Mutating a nanobody against an anti-sigma factor antagonist

The target was an anti-sigma factor antagonist from Acidobacteriota: MGPNVEIEIRSLGEVRSLGDVKLIKLTGKITLGAAVDRLRENLDELMDNGTIRIILELSEVPMIDSSGIGLLVRCMTAAKQRGGAVKLLNPSKFTVQTLKMIGLLNLFEVFHVQDEAVASFN

The starting binder was a nanobody of 118 residues: QWQLVESGGGLVQAGGSLRLSCTASGFTVSTEVMGWYRQTAGNEREWVAFISSVGFTLYADSVKGRFTISRDNAKNTVYLQMNSLKPEDTAVYYCATLSYRSVRGDSWGQGTPVTVSS

Residues are numbered sequentially along each chain, not by an antibody scheme. All structures and binding outcomes here were predicted computationally, and none was measured in an assay.

The site on the target was largely helical, with one stretch running from Ser66 to Arg82 and another, partly loop, from Met101 to Glu109. In the starting model, the binder's framework residues Tyr37 and Glu44 met target Thr77 and Arg82. Of the three complementarity-determining regions, CDR1 placed Val33 against target Leu104 and Leu107, CDR2 spanned both stretches, and CDR3 reached target Lys80 and Asn106 through Glu109. Each variant was compared with its parent, the best design up to that point.

The V54G mutation in CDR2 was predicted to impair binding severely. Val54 had rested against target Ile102, and with glycine in its place the binder could not be docked with confidence. Glycine removes the hydrophobic side chain and loosens the backbone, and either effect could have been responsible.

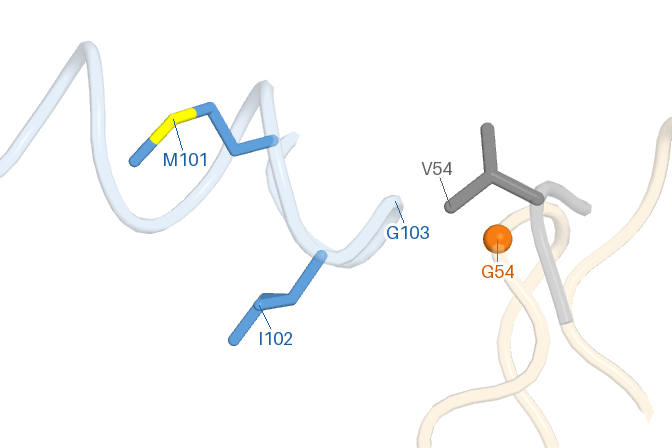
V54G near target Met101, Ile102 and Gly103, with the old side chain in gray, the new residue in orange and target residues in blue. Here and below, any dashes link polar atoms that lie close in one sampled model; the text follows the consensus of the predictions, so the two can differ.

L58Y, also in CDR2, was predicted to impair binding. Leu58 had lain against Ser66 and Ile69 on a target helix, whereas the variant had no reliable placement. A rigid ring with a polar tip may have suited that surface less well than leucine.

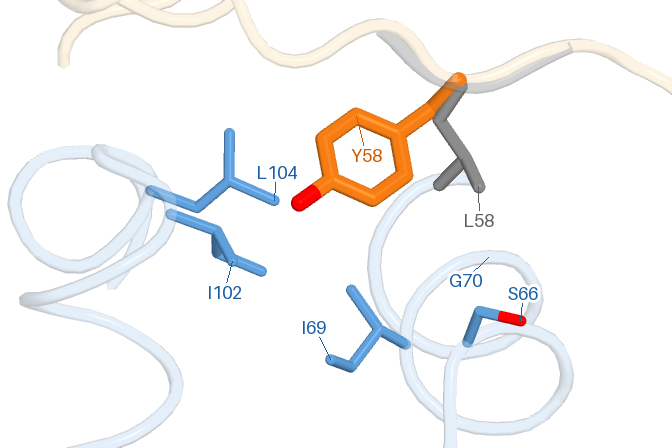
L58Y laid onto the parent's pose, with target Ser66, Ile69, Gly70, Ile102 and Leu104.

With V54L, predicted binding was essentially unchanged, and valine was retained. Leucine preserved the contact with target Ile102 and also reached Gly103. Taken with the glycine variant, this suggested that the position benefited from an aliphatic side chain but gained nothing from extra length.

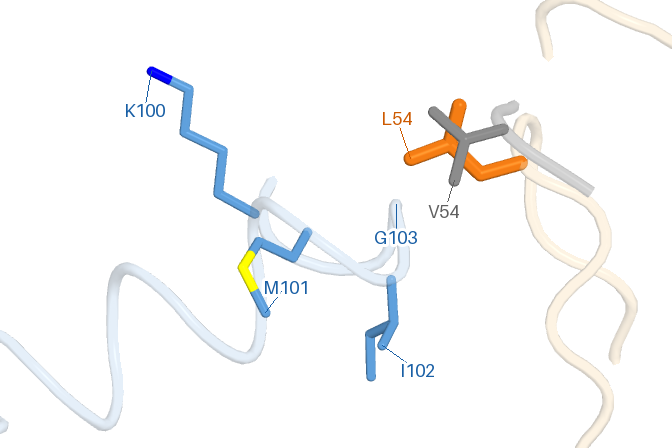
V54L beside target Lys100, Met101, Ile102 and Gly103.

A large loss of binding was predicted for S52V in CDR2. Ser52 had formed a hydrogen bond to the backbone of target Ile102 while sitting against Gly103. The variant gave no trustworthy complex, plausibly because valine lacks a hydroxyl and brings a branched side chain close to the target's main chain.

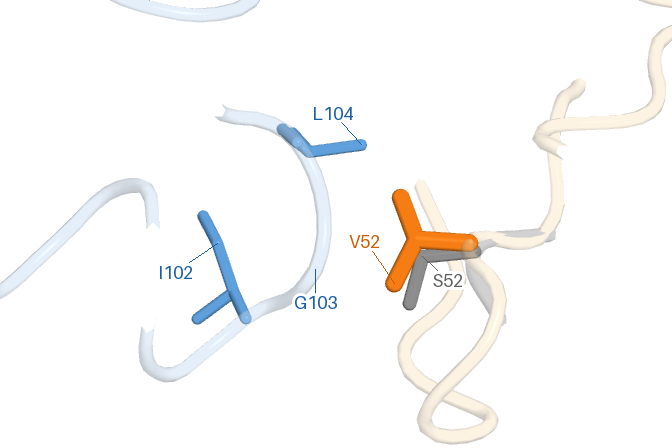
S52V superimposed on the parent's pose, with target Ile102, Gly103 and Leu104.

S99D, in CDR3, was predicted to improve binding, and this variant became the parent. The backbone of Ser99 had been hydrogen-bonded to target Lys80, whereas Asp99 only grazed target Asn106 and Leu107. Elsewhere, binder Arg45 gained a backbone hydrogen bond to target Gln81. The benefit may therefore have come from a shift in how the binder sat, more than from the aspartate's own contacts.

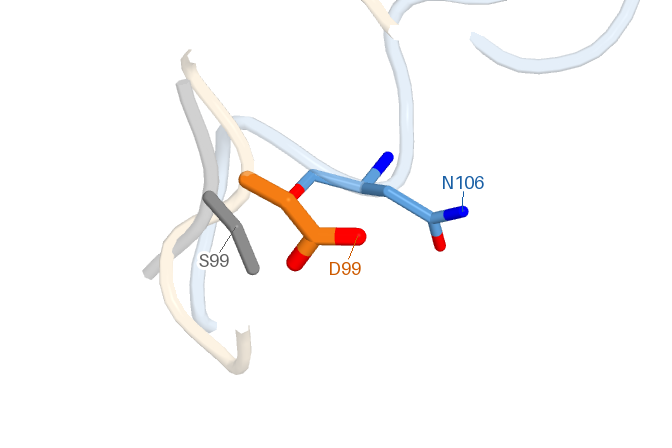
S99D next to target Asn106.

The CDR3 mutation R101G made no appreciable difference to predicted binding and was not kept. Arg101 had no consistent partner on the target. Gly101 formed a main-chain hydrogen bond with the backbone of target Leu107, but binder Tyr100 lost its packing against that same leucine, so gain and loss may have cancelled.

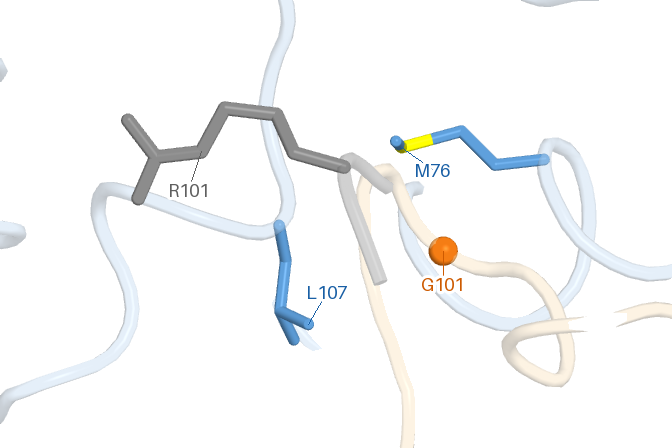
R101G with the parent laid onto the variant's pose, near target Met76 and Leu107.

Y100E was predicted to impair binding. In CDR3, Tyr100 had made a backbone-to-backbone hydrogen bond with target Asn106 and lain across Leu107, Phe108 and Glu109. Glutamate gave up all of this and touched target Lys80 instead. A carboxylate was probably a poor match for a patch of nonpolar side chains bordered by another acid.

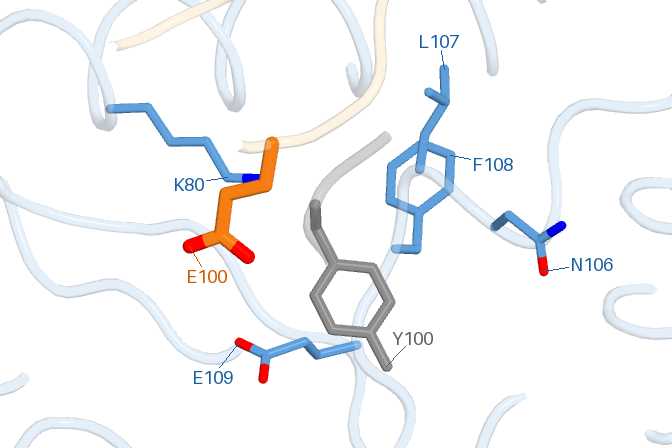
Y100E with target Lys80 and Asn106 through Glu109.

Predicted binding was impaired by L58D. Aspartate exchanged the leucine's packing on target Ser66, Ile69 and Gly70 for a salt bridge to Arg74. That arginine now lay near the like-charged binder Lys64, while binder Trp47 lost contact with target Gly70 and Val73, and binder Phe50 with target Leu107. The new ion pair apparently did not repay these costs.

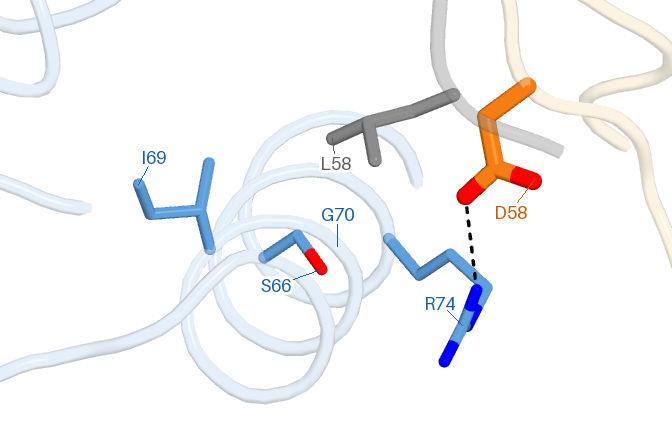
L58D with target Ser66, Ile69, Gly70 and Arg74.

S53V in CDR2 was predicted to impair binding. Ser53 had only brushed target Gly103, and valine made no lasting contact, although binder Leu98 gained one with target Lys80. These small changes did not explain the result.

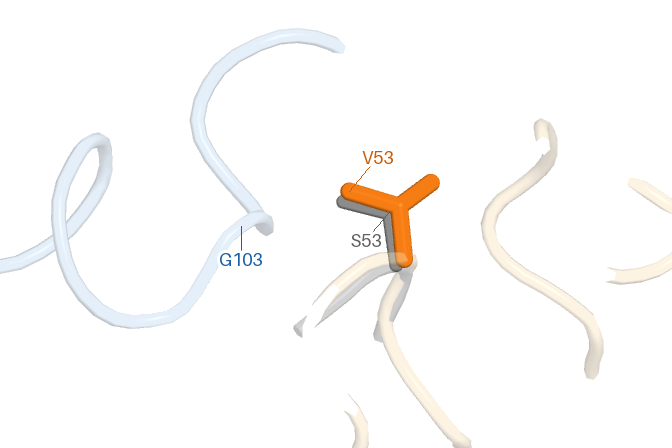
S53V near target Gly103.

For S52Q, the prediction was severely impaired binding. The serine had bonded to the backbone of target Ile102 and nestled against Gly103 and Leu104, but the glutamine variant could not be placed reliably. Glutamine can also form hydrogen bonds, so polarity alone seemed insufficient, and its length was the likely problem.

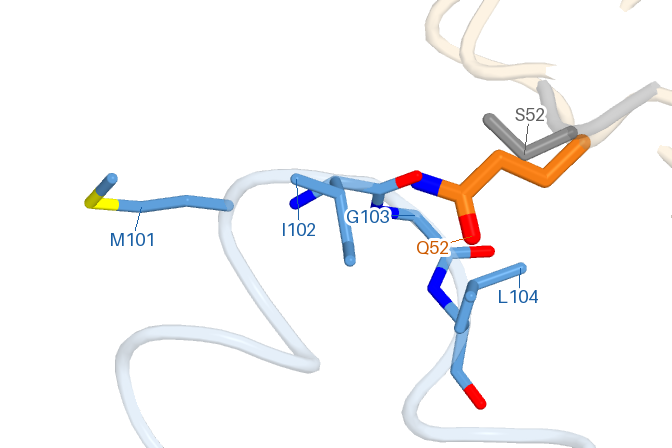
S52Q laid onto the parent's pose, with target Met101 through Leu104.

Y100I was predicted to improve binding and joined S99D in the parent. Isoleucine preserved the main-chain hydrogen bond with target Asn106 and the contacts with Leu107, Phe108 and Glu109, and it also packed against Asn106. Its compact, β-branched side chain may have fitted the patch more closely while favoring a backbone shape suited to that bond.

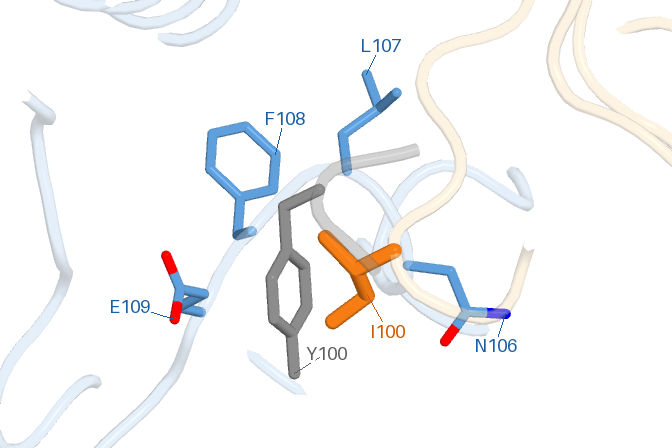
Y100I against target Asn106, Leu107, Phe108 and Glu109.

D106P, late in CDR3, was predicted to impair binding greatly. Binder Asp106 had packed against target Lys80 and formed a salt bridge with it, and proline did neither. Contacts from binder Glu44 to target Gln81 and from binder Asp99 to target Asn106 also disappeared. Besides removing the charge, proline may have distorted the loop.

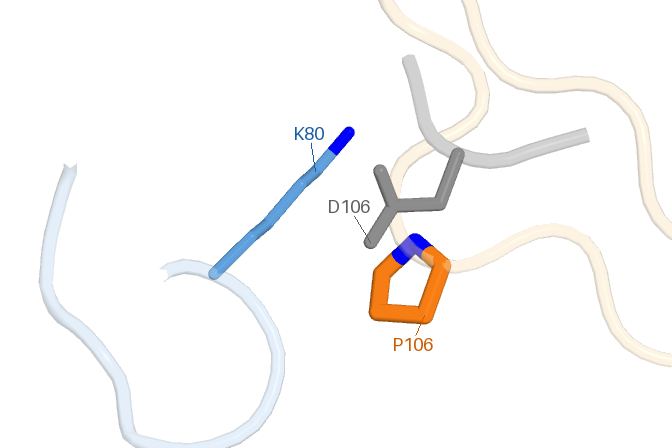
D106P beside target Lys80.

An improvement in binding was predicted for E32Y in CDR1, which was carried forward with S99D+Y100I. Neither glutamate nor tyrosine engaged the target consistently, though binder Leu98 came to rest against target Lys80. The effect was presumably indirect, and the contacts did not reveal its mechanism.

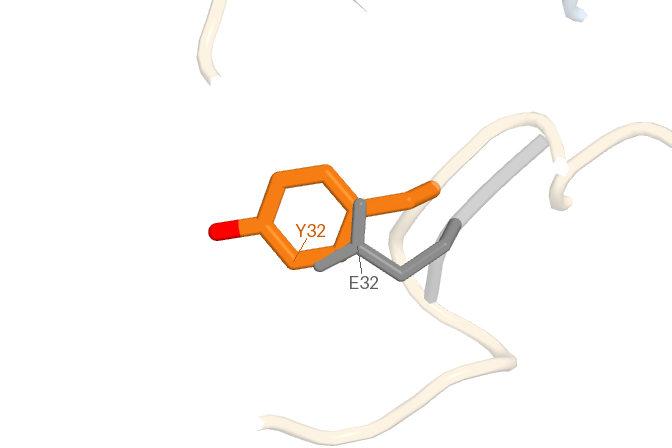
E32Y, with no target residue close enough to be drawn.

R101S was predicted to impair binding sharply. In this parent Arg101 lay against target Asn106. Serine lost that contact, and binder Leu98 parted from target Lys80. Glycine had been tolerated here, but in a parent whose arginine had no regular contact, and with a new backbone bond of its own. The value of the arginine thus seemed to depend on its surroundings.

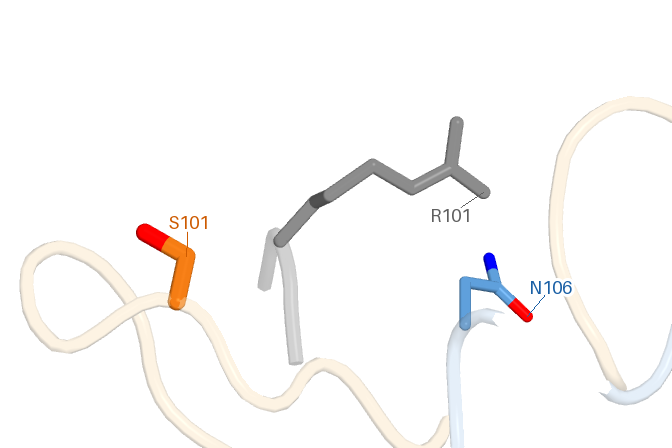
R101S near target Asn106.

The S52T mutation was predicted to impair binding. Threonine kept the hydrogen bond to the backbone of target Ile102 and packed against Ile102 through Leu104. Binder Leu58 gained contact with target Val73, but binder Glu44 and Trp47 lost theirs with target Gln81 and Gly70, respectively. The added methyl group may have nudged the binder aside, while the preserved bond would explain why threonine cost less than valine or glutamine.

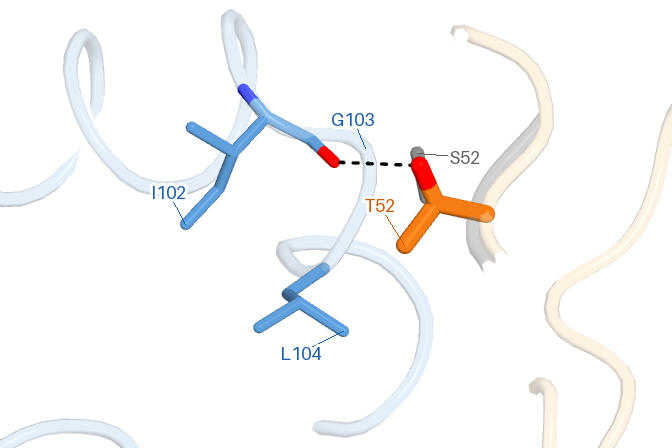
S52T with target Ile102, Gly103 and Leu104.

With I100F, predicted binding was impaired. Phenylalanine retained the backbone bond and packing with target Asn106 but lost the isoleucine's contact with Phe108. Isoleucine had now fared better than both aromatic residues, which suggested that shape mattered here as well as hydrophobicity.

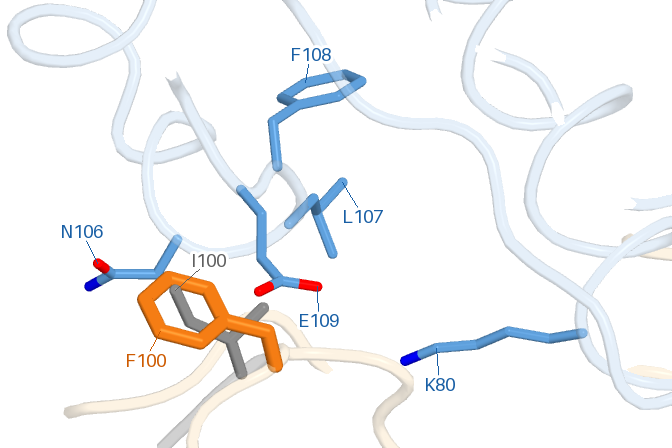
I100F with target Lys80 and Asn106 through Glu109.

F50W in CDR2 was predicted to impair binding severely. Tryptophan kept the phenylalanine's contacts with target Val73 and Leu107 and added Met76, while binder Leu98 reached target Thr77. The added contacts did not account for the loss, although the larger ring may have crowded an already filled space.

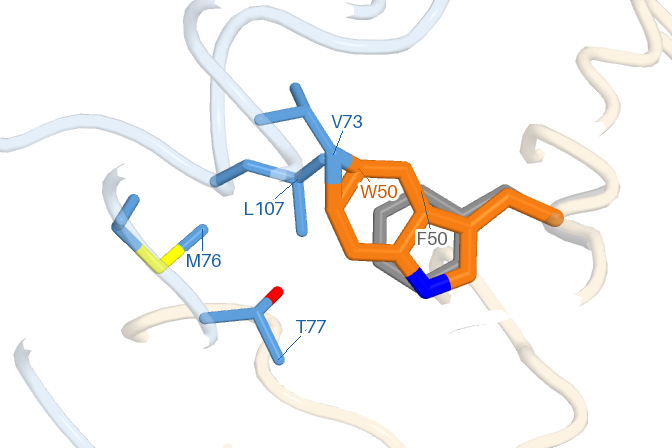
F50W among target Val73, Met76, Thr77 and Leu107.

V33M in CDR1 brought a large predicted impairment of binding. Methionine still met target Leu104 and Leu107, as valine had, and extended to Asn106. No lost contact explained the outcome, but a long, flexible side chain may have fitted poorly where a short one had sufficed.

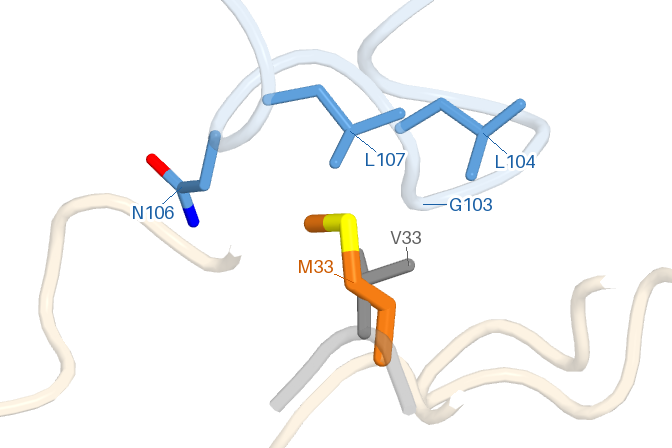
V33M with target Gly103, Leu104, Asn106 and Leu107.

The best design was E32Y+S99D+Y100I. It was predicted to bind far better than the starting nanobody, and its interface was modelled with moderate confidence.

Its sequence was: QWQLVESGGGLVQAGGSLRLSCTASGFTVSTYVMGWYRQTAGNEREWVAFISSVGFTLYADSVKGRFTISRDNAKNTVYLQMNSLKPEDTAVYYCATLDIRSVRGDSWGQGTPVTVSS

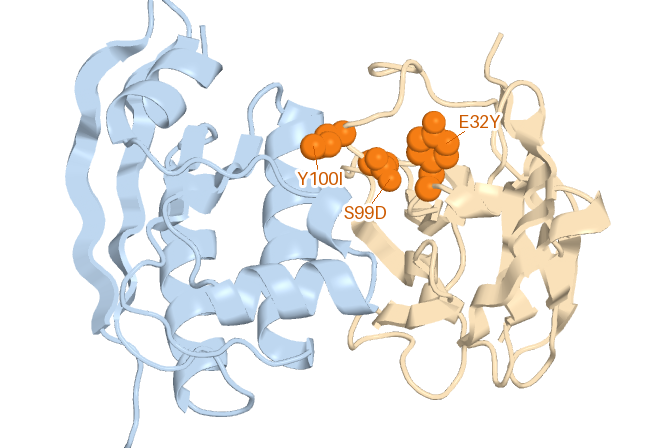
The final complex, with the target in pale blue, the binder in pale orange and the side chains of E32Y+S99D+Y100I as orange spheres.

The predictions favored a binder that covered the target's nonpolar surface, at Ile69, Val73, Ile102, Leu104 and Leu107, with hydrophobic side chains of matching size. On the binder these were Val33, Phe50, valine or leucine at 54, and Leu58, supported by Trp47 and Phe56, which were not varied. Three polar links accompanied them: the small hydroxyl side chain of binder Ser52 to the backbone of target Ile102, the backbone of binder Ile100 to that of target Asn106, and the acid of binder Asp106 to target Lys80. The binder also did best with Tyr32 and Asp99, and with Arg101 alongside them, while its untested framework residues Tyr37, Glu44 and Arg45 met target Thr77, Gln81 and Arg82.

The predictions disfavored enlarging binder positions 33, 50 and 52, as well as valine at 53, glycine at 54, acidic or aromatic residues at 58 and 100, serine at 101 and proline at 106. On this surface, a close fit appeared to count for more than touching additional target residues.